The starting design is a 94-residue minibinder against a FeoA domain protein from Nostocales.

Starting design: EQTVNGIVVRPEGDRVIVTHDKATLIITRQKVTLTVDGVTFTRKITIKPNISLEVKVNKRGSLTGVASSLKTQTILEEMFFMFMDAVLRAELSN

Target: MFTPFTIKGCSLELLKHGEQGIVAFCKIPDEKCRQELIAMGISVGTSITVKEKFPTFQIEVNNISFSIDKEIARVIYVRILDI

Predicted complex (target, then binder):
Amino acid sequence: MFTPFTIKGCSLELLKHGEQGIVAFCKIPDEKCRQELIAMGISVGTSITVKEKFPTFQIEVNNISFSIDKEIARVIYVRILDI
Amino acid sequence: EQTVNGIVVRPEGDRVIVTHDKATLIITRQKVTLTVDGVTFTRKITIKPNISLEVKVNKRGSLTGVASSLKTQTILEEMFFMFMDAVLRAELSN
């Protein structure tokens, strides 16, 4: 046993207003979702900030704001930045 | 057997079973299976016999595992993420 690892994160949907996460992986259910993530520049290692959760889920990626469905936010898993 | 915040980690022979409410994660040396509310996800992994099959839950409710390859670690991390997300959703629904 040589490499312990600990999970500290959740889906993007569960981040709070103003929180930032680094994409760890995406559970892409279909090609439509995959294309939406590509269009927003979201891949492993991408930093995402949650700007608003009401009335719509709004995020910032690479200084660009997007309004996304909760279904999309559920498939993006992020590590929570420690600080 | 460990229990933290309703998460139960139970070693059982050559496997480890992790449960919380309607979420079950079963880890063997050859696969990891996650069941959430009746939906099952399975990934193949390889854990060599000389590597201890250990899963722990810390006081904050985070899962800790051990892996000797990046491929196996990546798969376990993804499954752990999905399990922990299900735990958090169940807690927020109450």
């Amino acid at each position: 046993m040589f490499t312990p690892f600990t999970i500290k994160g959740c889906s993007l949907e569960l981040l709070k207003h103003g929180e930032q996460g680094i994409v760890a992986f995406c559970k892409i259910p279909d090609e439509k979702c995959r294309q939406e993530l590509i269009a927003m520049g979201i891949s492993v290692g991408t930093s995402i900030t949650v700007k608003e959760k009401f009335p719509t889920f709004q995020i910032e990626v690479n200084n660009i704001s997007f309004s996304i469905d909760k279904e999309i936010a559920r498939v993006i898993y992020v590590r929570i930045l420690d600080i | 057997e460990q229990t933290v915040n309703g998460i139960v980690v139970r070693p059982e022979g050559d496997r480890v079973i992790v449960t919380h409410d309607k979420a079950t994660l079963i880890i063997t040396r050859q696969k990891v299976t996650l069941t959430v509310d009746g939906v099952t996800f399975t990934r193949k992994i390889t854990i060599k016999p000389n590597i201890s099959l250990e899963v722990k839950v810390n006081k904050r409710g985070s899962l800790t595992g051990v892996a000797s390859s990046l491929k196996t670690q990546t798969i376990l991390e993804e499954m752990f993420f999905m399990f922990m997300d299900a735990v958090l959703r169940a807690e927020l629904s109450n």

All structures here are computed, and each change is judged by a predicted score for the interface, not by experiment.

The binder sits on the target through a strand and a helix. Along the strand, Leu63 and Gly65 form backbone hydrogen bonds with target Ile7 and Phe5, and Ala67 in the following loop extends the pairing to target Thr3. The helix covers target Phe5 and Ile7, sets Phe81 among target residues that include Phe25 and Tyr77, and reaches target Ser11, Glu13 and Leu14 with its last turns. This is the first working design, and each step is compared with the working design of the moment.

## Step 1: T64F

Q: Thr64, on the binder's pairing strand, hydrogen-bonds to target Thr6. What happens with phenylalanine there?

A: The variant comes out behind in the prediction and is dropped. It has no reliable pose, so any reason is tentative, but phenylalanine adds bulk and lacks threonine's hydroxyl.

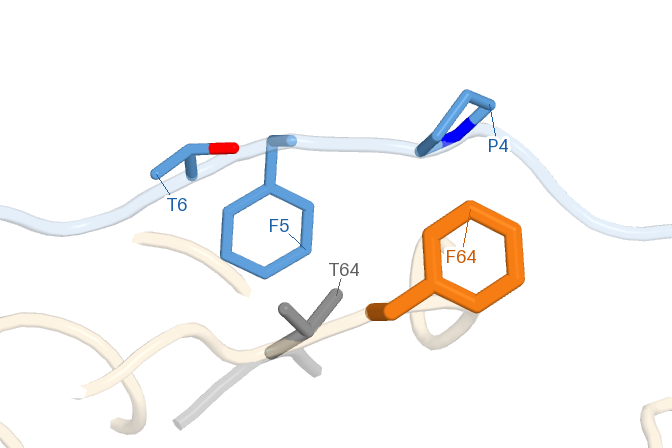
T64F beside target Pro4, Phe5 and Thr6, with the old side chain gray, the new one orange and target residues blue. These views use one predicted model apiece and draw its polar contacts as dashes; the text goes by what most predictions agree on, which may be fewer bonds.

## Step 2: D85N

Q: Asp85, in the binder's helix, hydrogen-bonds to the backbone and side chain of target Ser11 and rests against target Tyr77. How does its neutral counterpart fare?

A: Asparagine underperforms in silico, so Asp85 stays. The binder's placement becomes uncertain. Possibly the site needs both carboxylate oxygens as acceptors, and the amide swaps one for a donor.

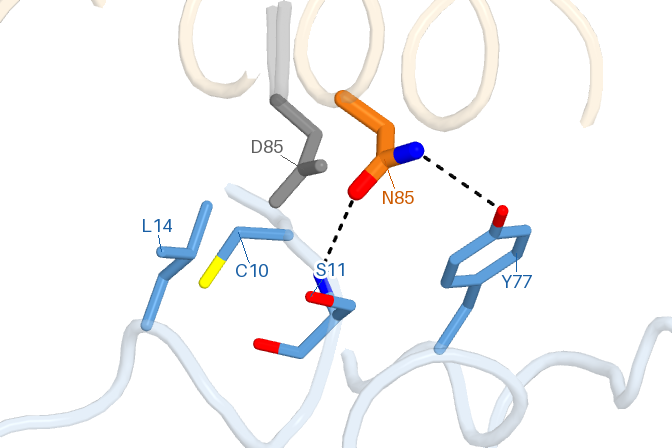
D85N with target Cys10, Ser11, Leu14 and Tyr77.

## Step 3: F41E

Q: Phe41, on another binder strand, only grazes target Lys27. What does glutamate do here?

A: The modelled interface improves greatly, and F41E enters the working design. Glu41 forms a salt bridge with target Lys27. An acid probably complements this positive charge much better than a ring that hardly reaches it.

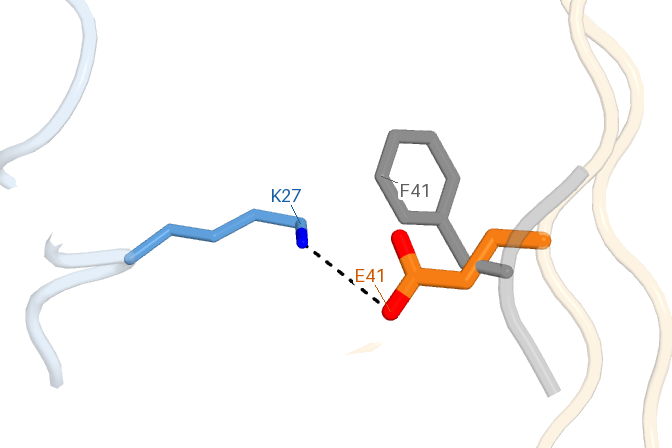
F41E with target Lys27.

## Step 4: L63K

Q: Binder Leu63 pairs with target Ile7 through the strand backbone. Does a switch to lysine matter?

A: The variant is far inferior by the score and is discarded. The pose shifts, Lys63 has no stable target contact, and the strand also loses its hydrogen bonds to target Phe5 and Thr6. New helix contacts with target Phe25 and Arg74 do not compensate. Leucine may hold the strand in position by packing within the binder.

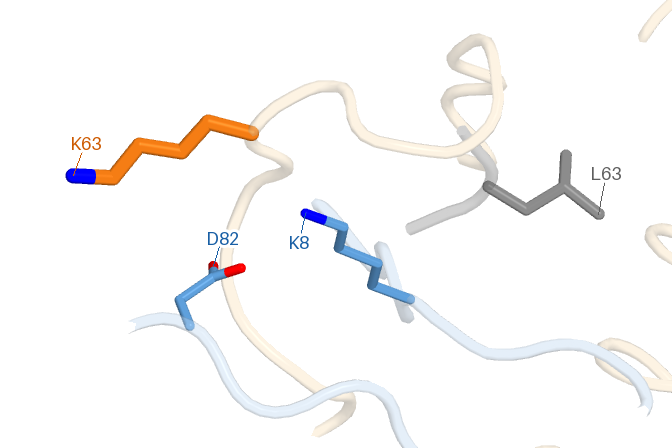
L63K with target Lys8 and Asp82, the old binder laid onto the new pose.

## Step 5: L76F

Q: Leu76, in the binder's helix, lies against target Phe5. How does an aromatic ring compare?

A: It comes out behind in the prediction, and leucine is retained. Phe76 still meets target Phe5, so the contacts leave the result unexplained, though a rigid ring may fit the space less well.

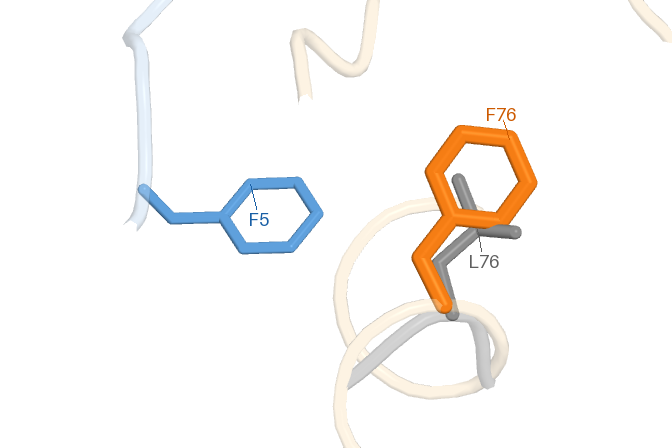
L76F with target Phe5.

## Step 6: E77P

Q: Glu77, in the binder's helix, touches target Phe5 and Ile7 and forms a salt bridge with target Arg79. What follows from proline?

A: The modelled interface deteriorates, so Glu77 remains. Of those partners, Pro77 keeps only Phe5, which binder Gln73 no longer touches, although later helix residues gain contacts. Proline lacks a backbone amide hydrogen and probably distorts the helix.

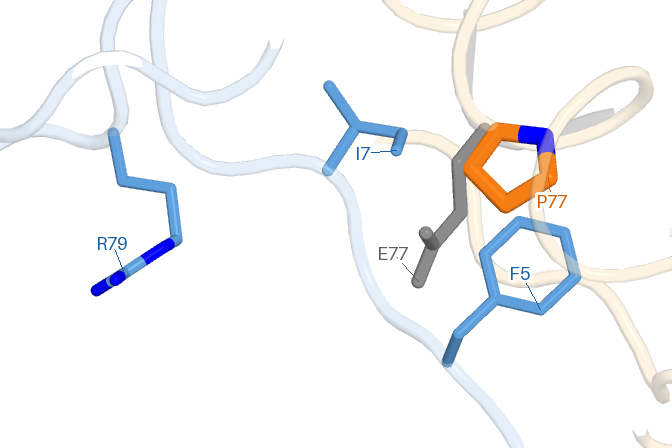
E77P with target Phe5, Ile7 and Arg79.

## Step 7: L88V

Q: Late in the binder's helix, Leu88 contacts target Cys10 and Leu14 in the working design. How does valine do?

A: Valine is inferior by the score and is not kept. It touches target Leu14 but loses Cys10, suggesting that leucine's length is needed to span both.

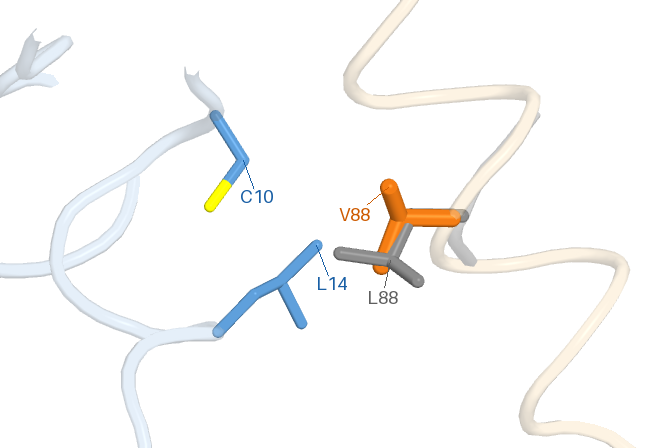
L88V with target Cys10 and Leu14.

## Step 8: A67V

Q: Binder Ala67 lies in the loop that pairs with the backbone of target Thr3. What is the effect of valine?

A: This variant underperforms heavily in silico, and alanine stays. Val67 leans on target Phe5, and the backbone hydrogen bond is gone. The branched side chain may push the loop out of its pairing geometry.

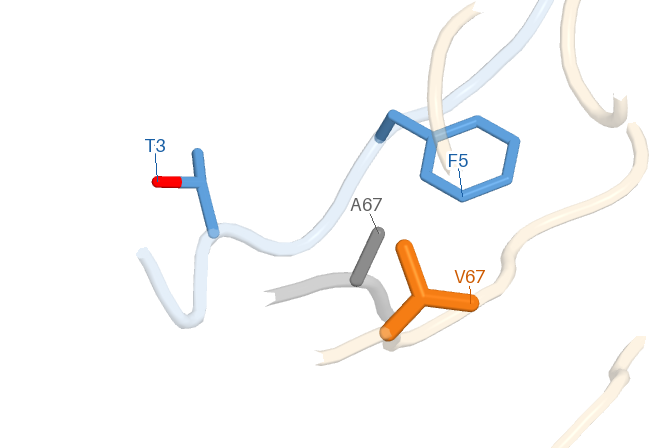
A67V with target Thr3 and Phe5.

## Step 9: E77I

Q: Binder Glu77 combines packing against target Phe5 and Ile7 with a salt bridge to target Arg79. What if it becomes isoleucine?

A: The prediction is about level, and the working design is unchanged. Ile77 keeps both packing partners without the salt bridge, while binder Met84 gains contact with target Ile7. Either the bridge contributes little or the added packing offsets its loss.

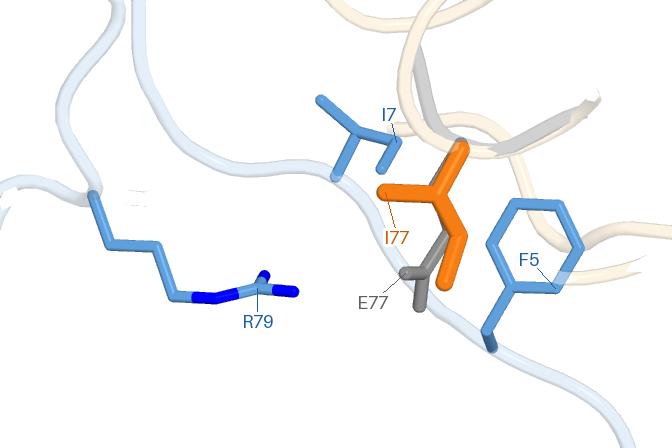
E77I with target Phe5, Ile7 and Arg79.

## Step 10: G65I

Q: Gly65, on the binder's strand, hydrogen-bonds to the backbone of target Phe5. How does isoleucine fare in its place?

A: The modelled interface deteriorates sharply, and the change is dropped. Ile65 touches target Phe5 but loses the backbone bond, while neighbouring strand residues gain contacts with target Pro4 and Thr6. The added bulk probably crowds the pairing.

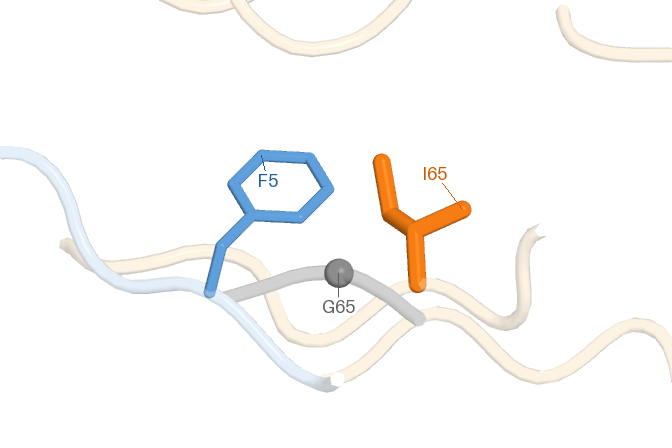
G65I with target Phe5.

## Step 11: G65A

Q: Alanine adds just a methyl group to binder Gly65, the backbone partner of target Phe5. What is the result?

A: Alanine comes out behind in the prediction, so glycine stays. Ala65 preserves the backbone bond and adds packing with target Phe5. The contacts show no loss, but even a methyl may be a tight fit.

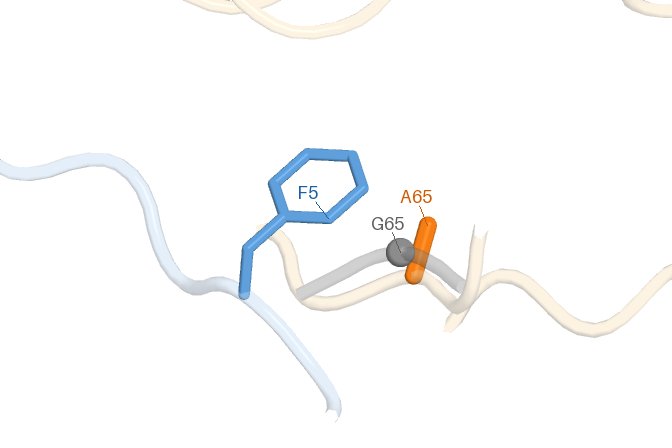
G65A with target Phe5.

## Step 12: I51D

Q: Ile51, in a binder loop, rests against target Phe2. What does aspartate do here?

A: The variant is superior by the score, and I51D joins F41E in the working design. Asp51 makes no persistent target contact, so the contacts do not explain the gain. Aspartate may simply suit an exposed loop better.

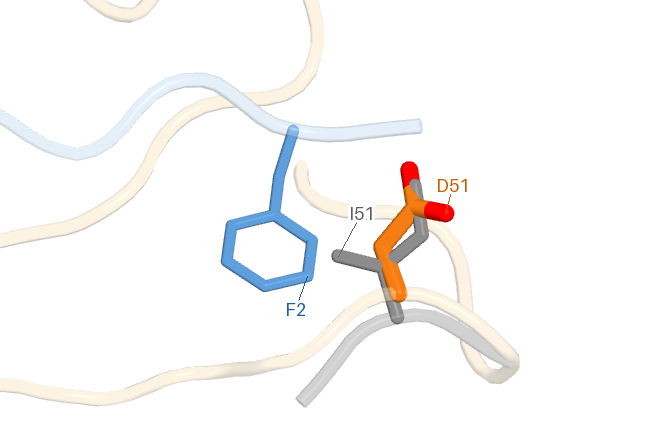
I51D with target Phe2.

## Step 13: L63F

Q: Binder Leu63 shares a backbone hydrogen bond with target Ile7. How does phenylalanine, larger but still hydrophobic, compare?

A: It falls far behind in the prediction, and leucine remains. That bond survives, but binder Ser62 loses its hydrogen bond to target Ile7, binder Val66 leaves target Pro4, and the salt bridge to target Arg79 breaks. Together with L63K, this suggests that both leucine's shape and its nonpolar character help seat the strand.

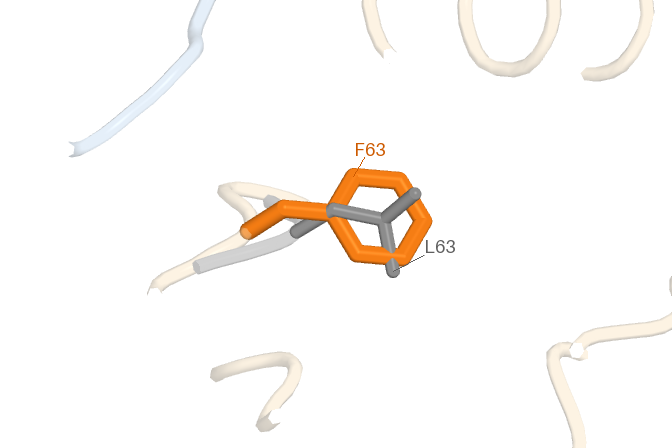
L63F, with no target residue near enough to be drawn.

## Step 14: D85L

Q: Binder Asp85 hydrogen-bonds to target Ser11 and lies against target Tyr77. What happens with a nonpolar leucine?

A: By the score, leucine is far inferior, and it is set aside. No dependable pose emerges. Its side chain cannot hydrogen-bond, and since asparagine also falls short, the carboxylate itself seems to matter.

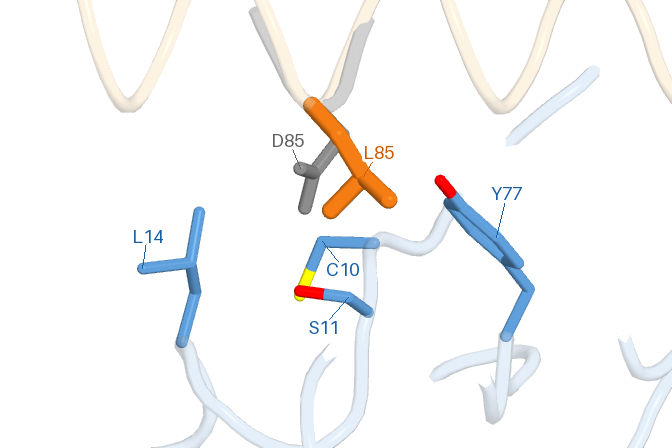
D85L laid onto the earlier design's pose, with target Cys10, Ser11, Leu14 and Tyr77.

## Step 15: L92V

Q: Leu92, at the end of the binder's helix, just brushes target Leu14. Does valine make a difference?

A: Valine underperforms in silico, so Leu92 is kept. Val92 has no lasting contact with the target. So faint a contact may not be the whole reason, as valine also favors helices less than leucine does.

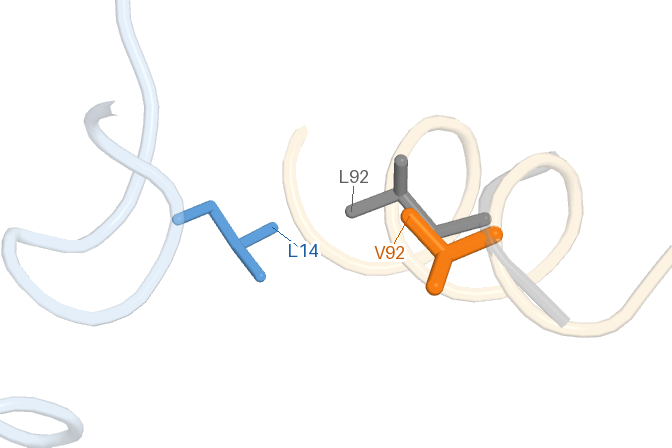
L92V with target Leu14.

## Step 16: E77I

Q: With I51D in place, binder Glu77 still meets target Phe5, Ile7 and Arg79. How does isoleucine fare in this background?

A: The two designs roughly tie by the score, and Glu77 stays. As before, the packing persists, the salt bridge goes, and binder Met84 reaches target Ile7. The charge again appears dispensable.

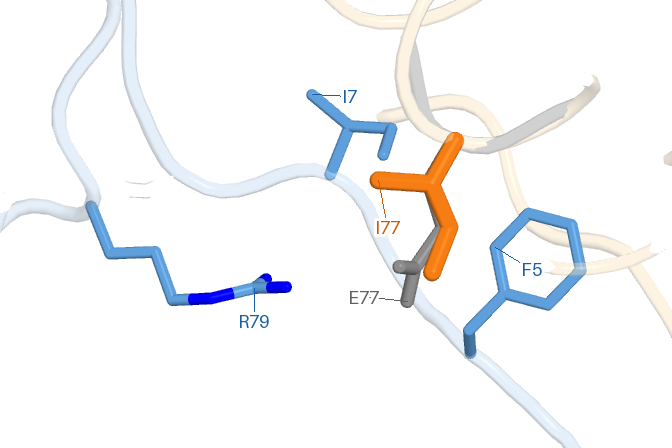
E77I with target Phe5, Ile7 and Arg79.

## Step 17: F80M

Q: Phe80, in the binder's helix, covers target Phe5 and Ile7. What follows from methionine?

A: The variant outperforms the working design in silico, and F80M is carried forward. Met80 keeps both partners, while binder Phe81, Met82 and Met84 gain contacts with target Cys10, Phe25 and Ile7, respectively. A slimmer, flexible side chain probably lets the helix settle more snugly.

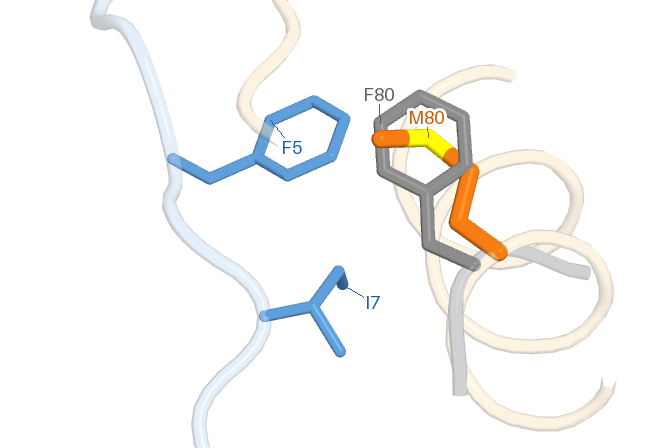
F80M with target Phe5 and Ile7.

## Step 18: G65L

Q: Binder Gly65 still pairs with the backbone of target Phe5. What does leucine do there, now that Met80 is present?

A: The modelled interface deteriorates markedly, and glycine is retained. Leu65 keeps the backbone bond and touches target Phe5, but binder Leu76 loses that ring and binder Ser68 loses target Phe2. Binder Thr64 trades packing for a hydrogen bond with target Thr6. As with alanine and isoleucine, crowding around target Phe5 is a plausible cause.

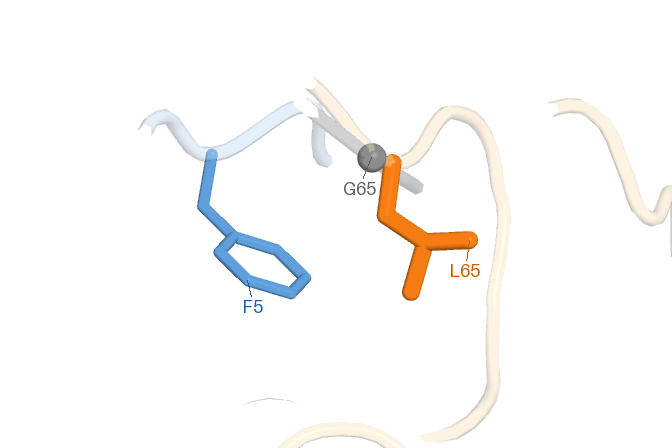
G65L with target Phe5.

## The final design

The best design in the series carries F41E/I51D/F80M. It comes out far ahead of the start in the prediction, with a confidently modelled interface.

Final design: EQTVNGIVVRPEGDRVIVTHDKATLIITRQKVTLTVDGVTETRKITIKPNDSLEVKVNKRGSLTGVASSLKTQTILEEMMFMFMDAVLRAELSN

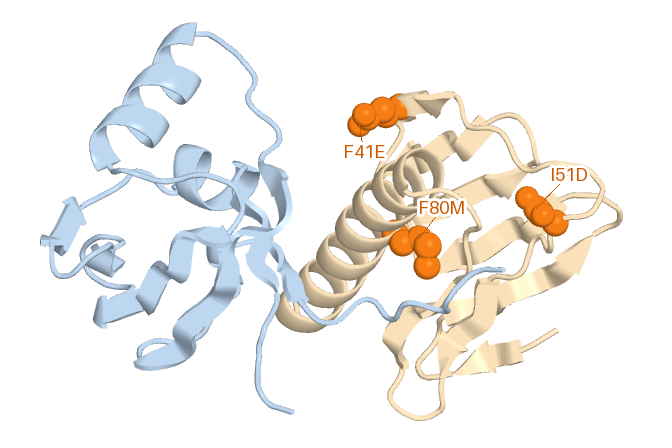
The whole final complex, with the target pale blue, the binder pale orange and the side chains of F41E/I51D/F80M as orange spheres.

## What this target wants

The predictions favor a binder strand paired with the target backbone at Phe5 and Ile7. On the binder, that means glycine at 65, leucine at 63, threonine over phenylalanine at 64, and alanine over valine at 67.

They also favor a helix that covers the target's hydrophobic face. Binder Phe81 has the broadest contacts, though it is never varied. Around it, leucine is preferred to phenylalanine at 76, methionine to phenylalanine at 80, and leucine to valine at 88 and 92, while 77 accepts glutamate or isoleucine. Acidic binder residues are favored at 85, facing target Ser11, at 41, facing target Lys27, and at loop position 51, which then has no steady partner.

By these predictions, the things to avoid are added bulk along the pairing strand and its loop, lysine at 63, proline at 77 and loss of the carboxylate at 85.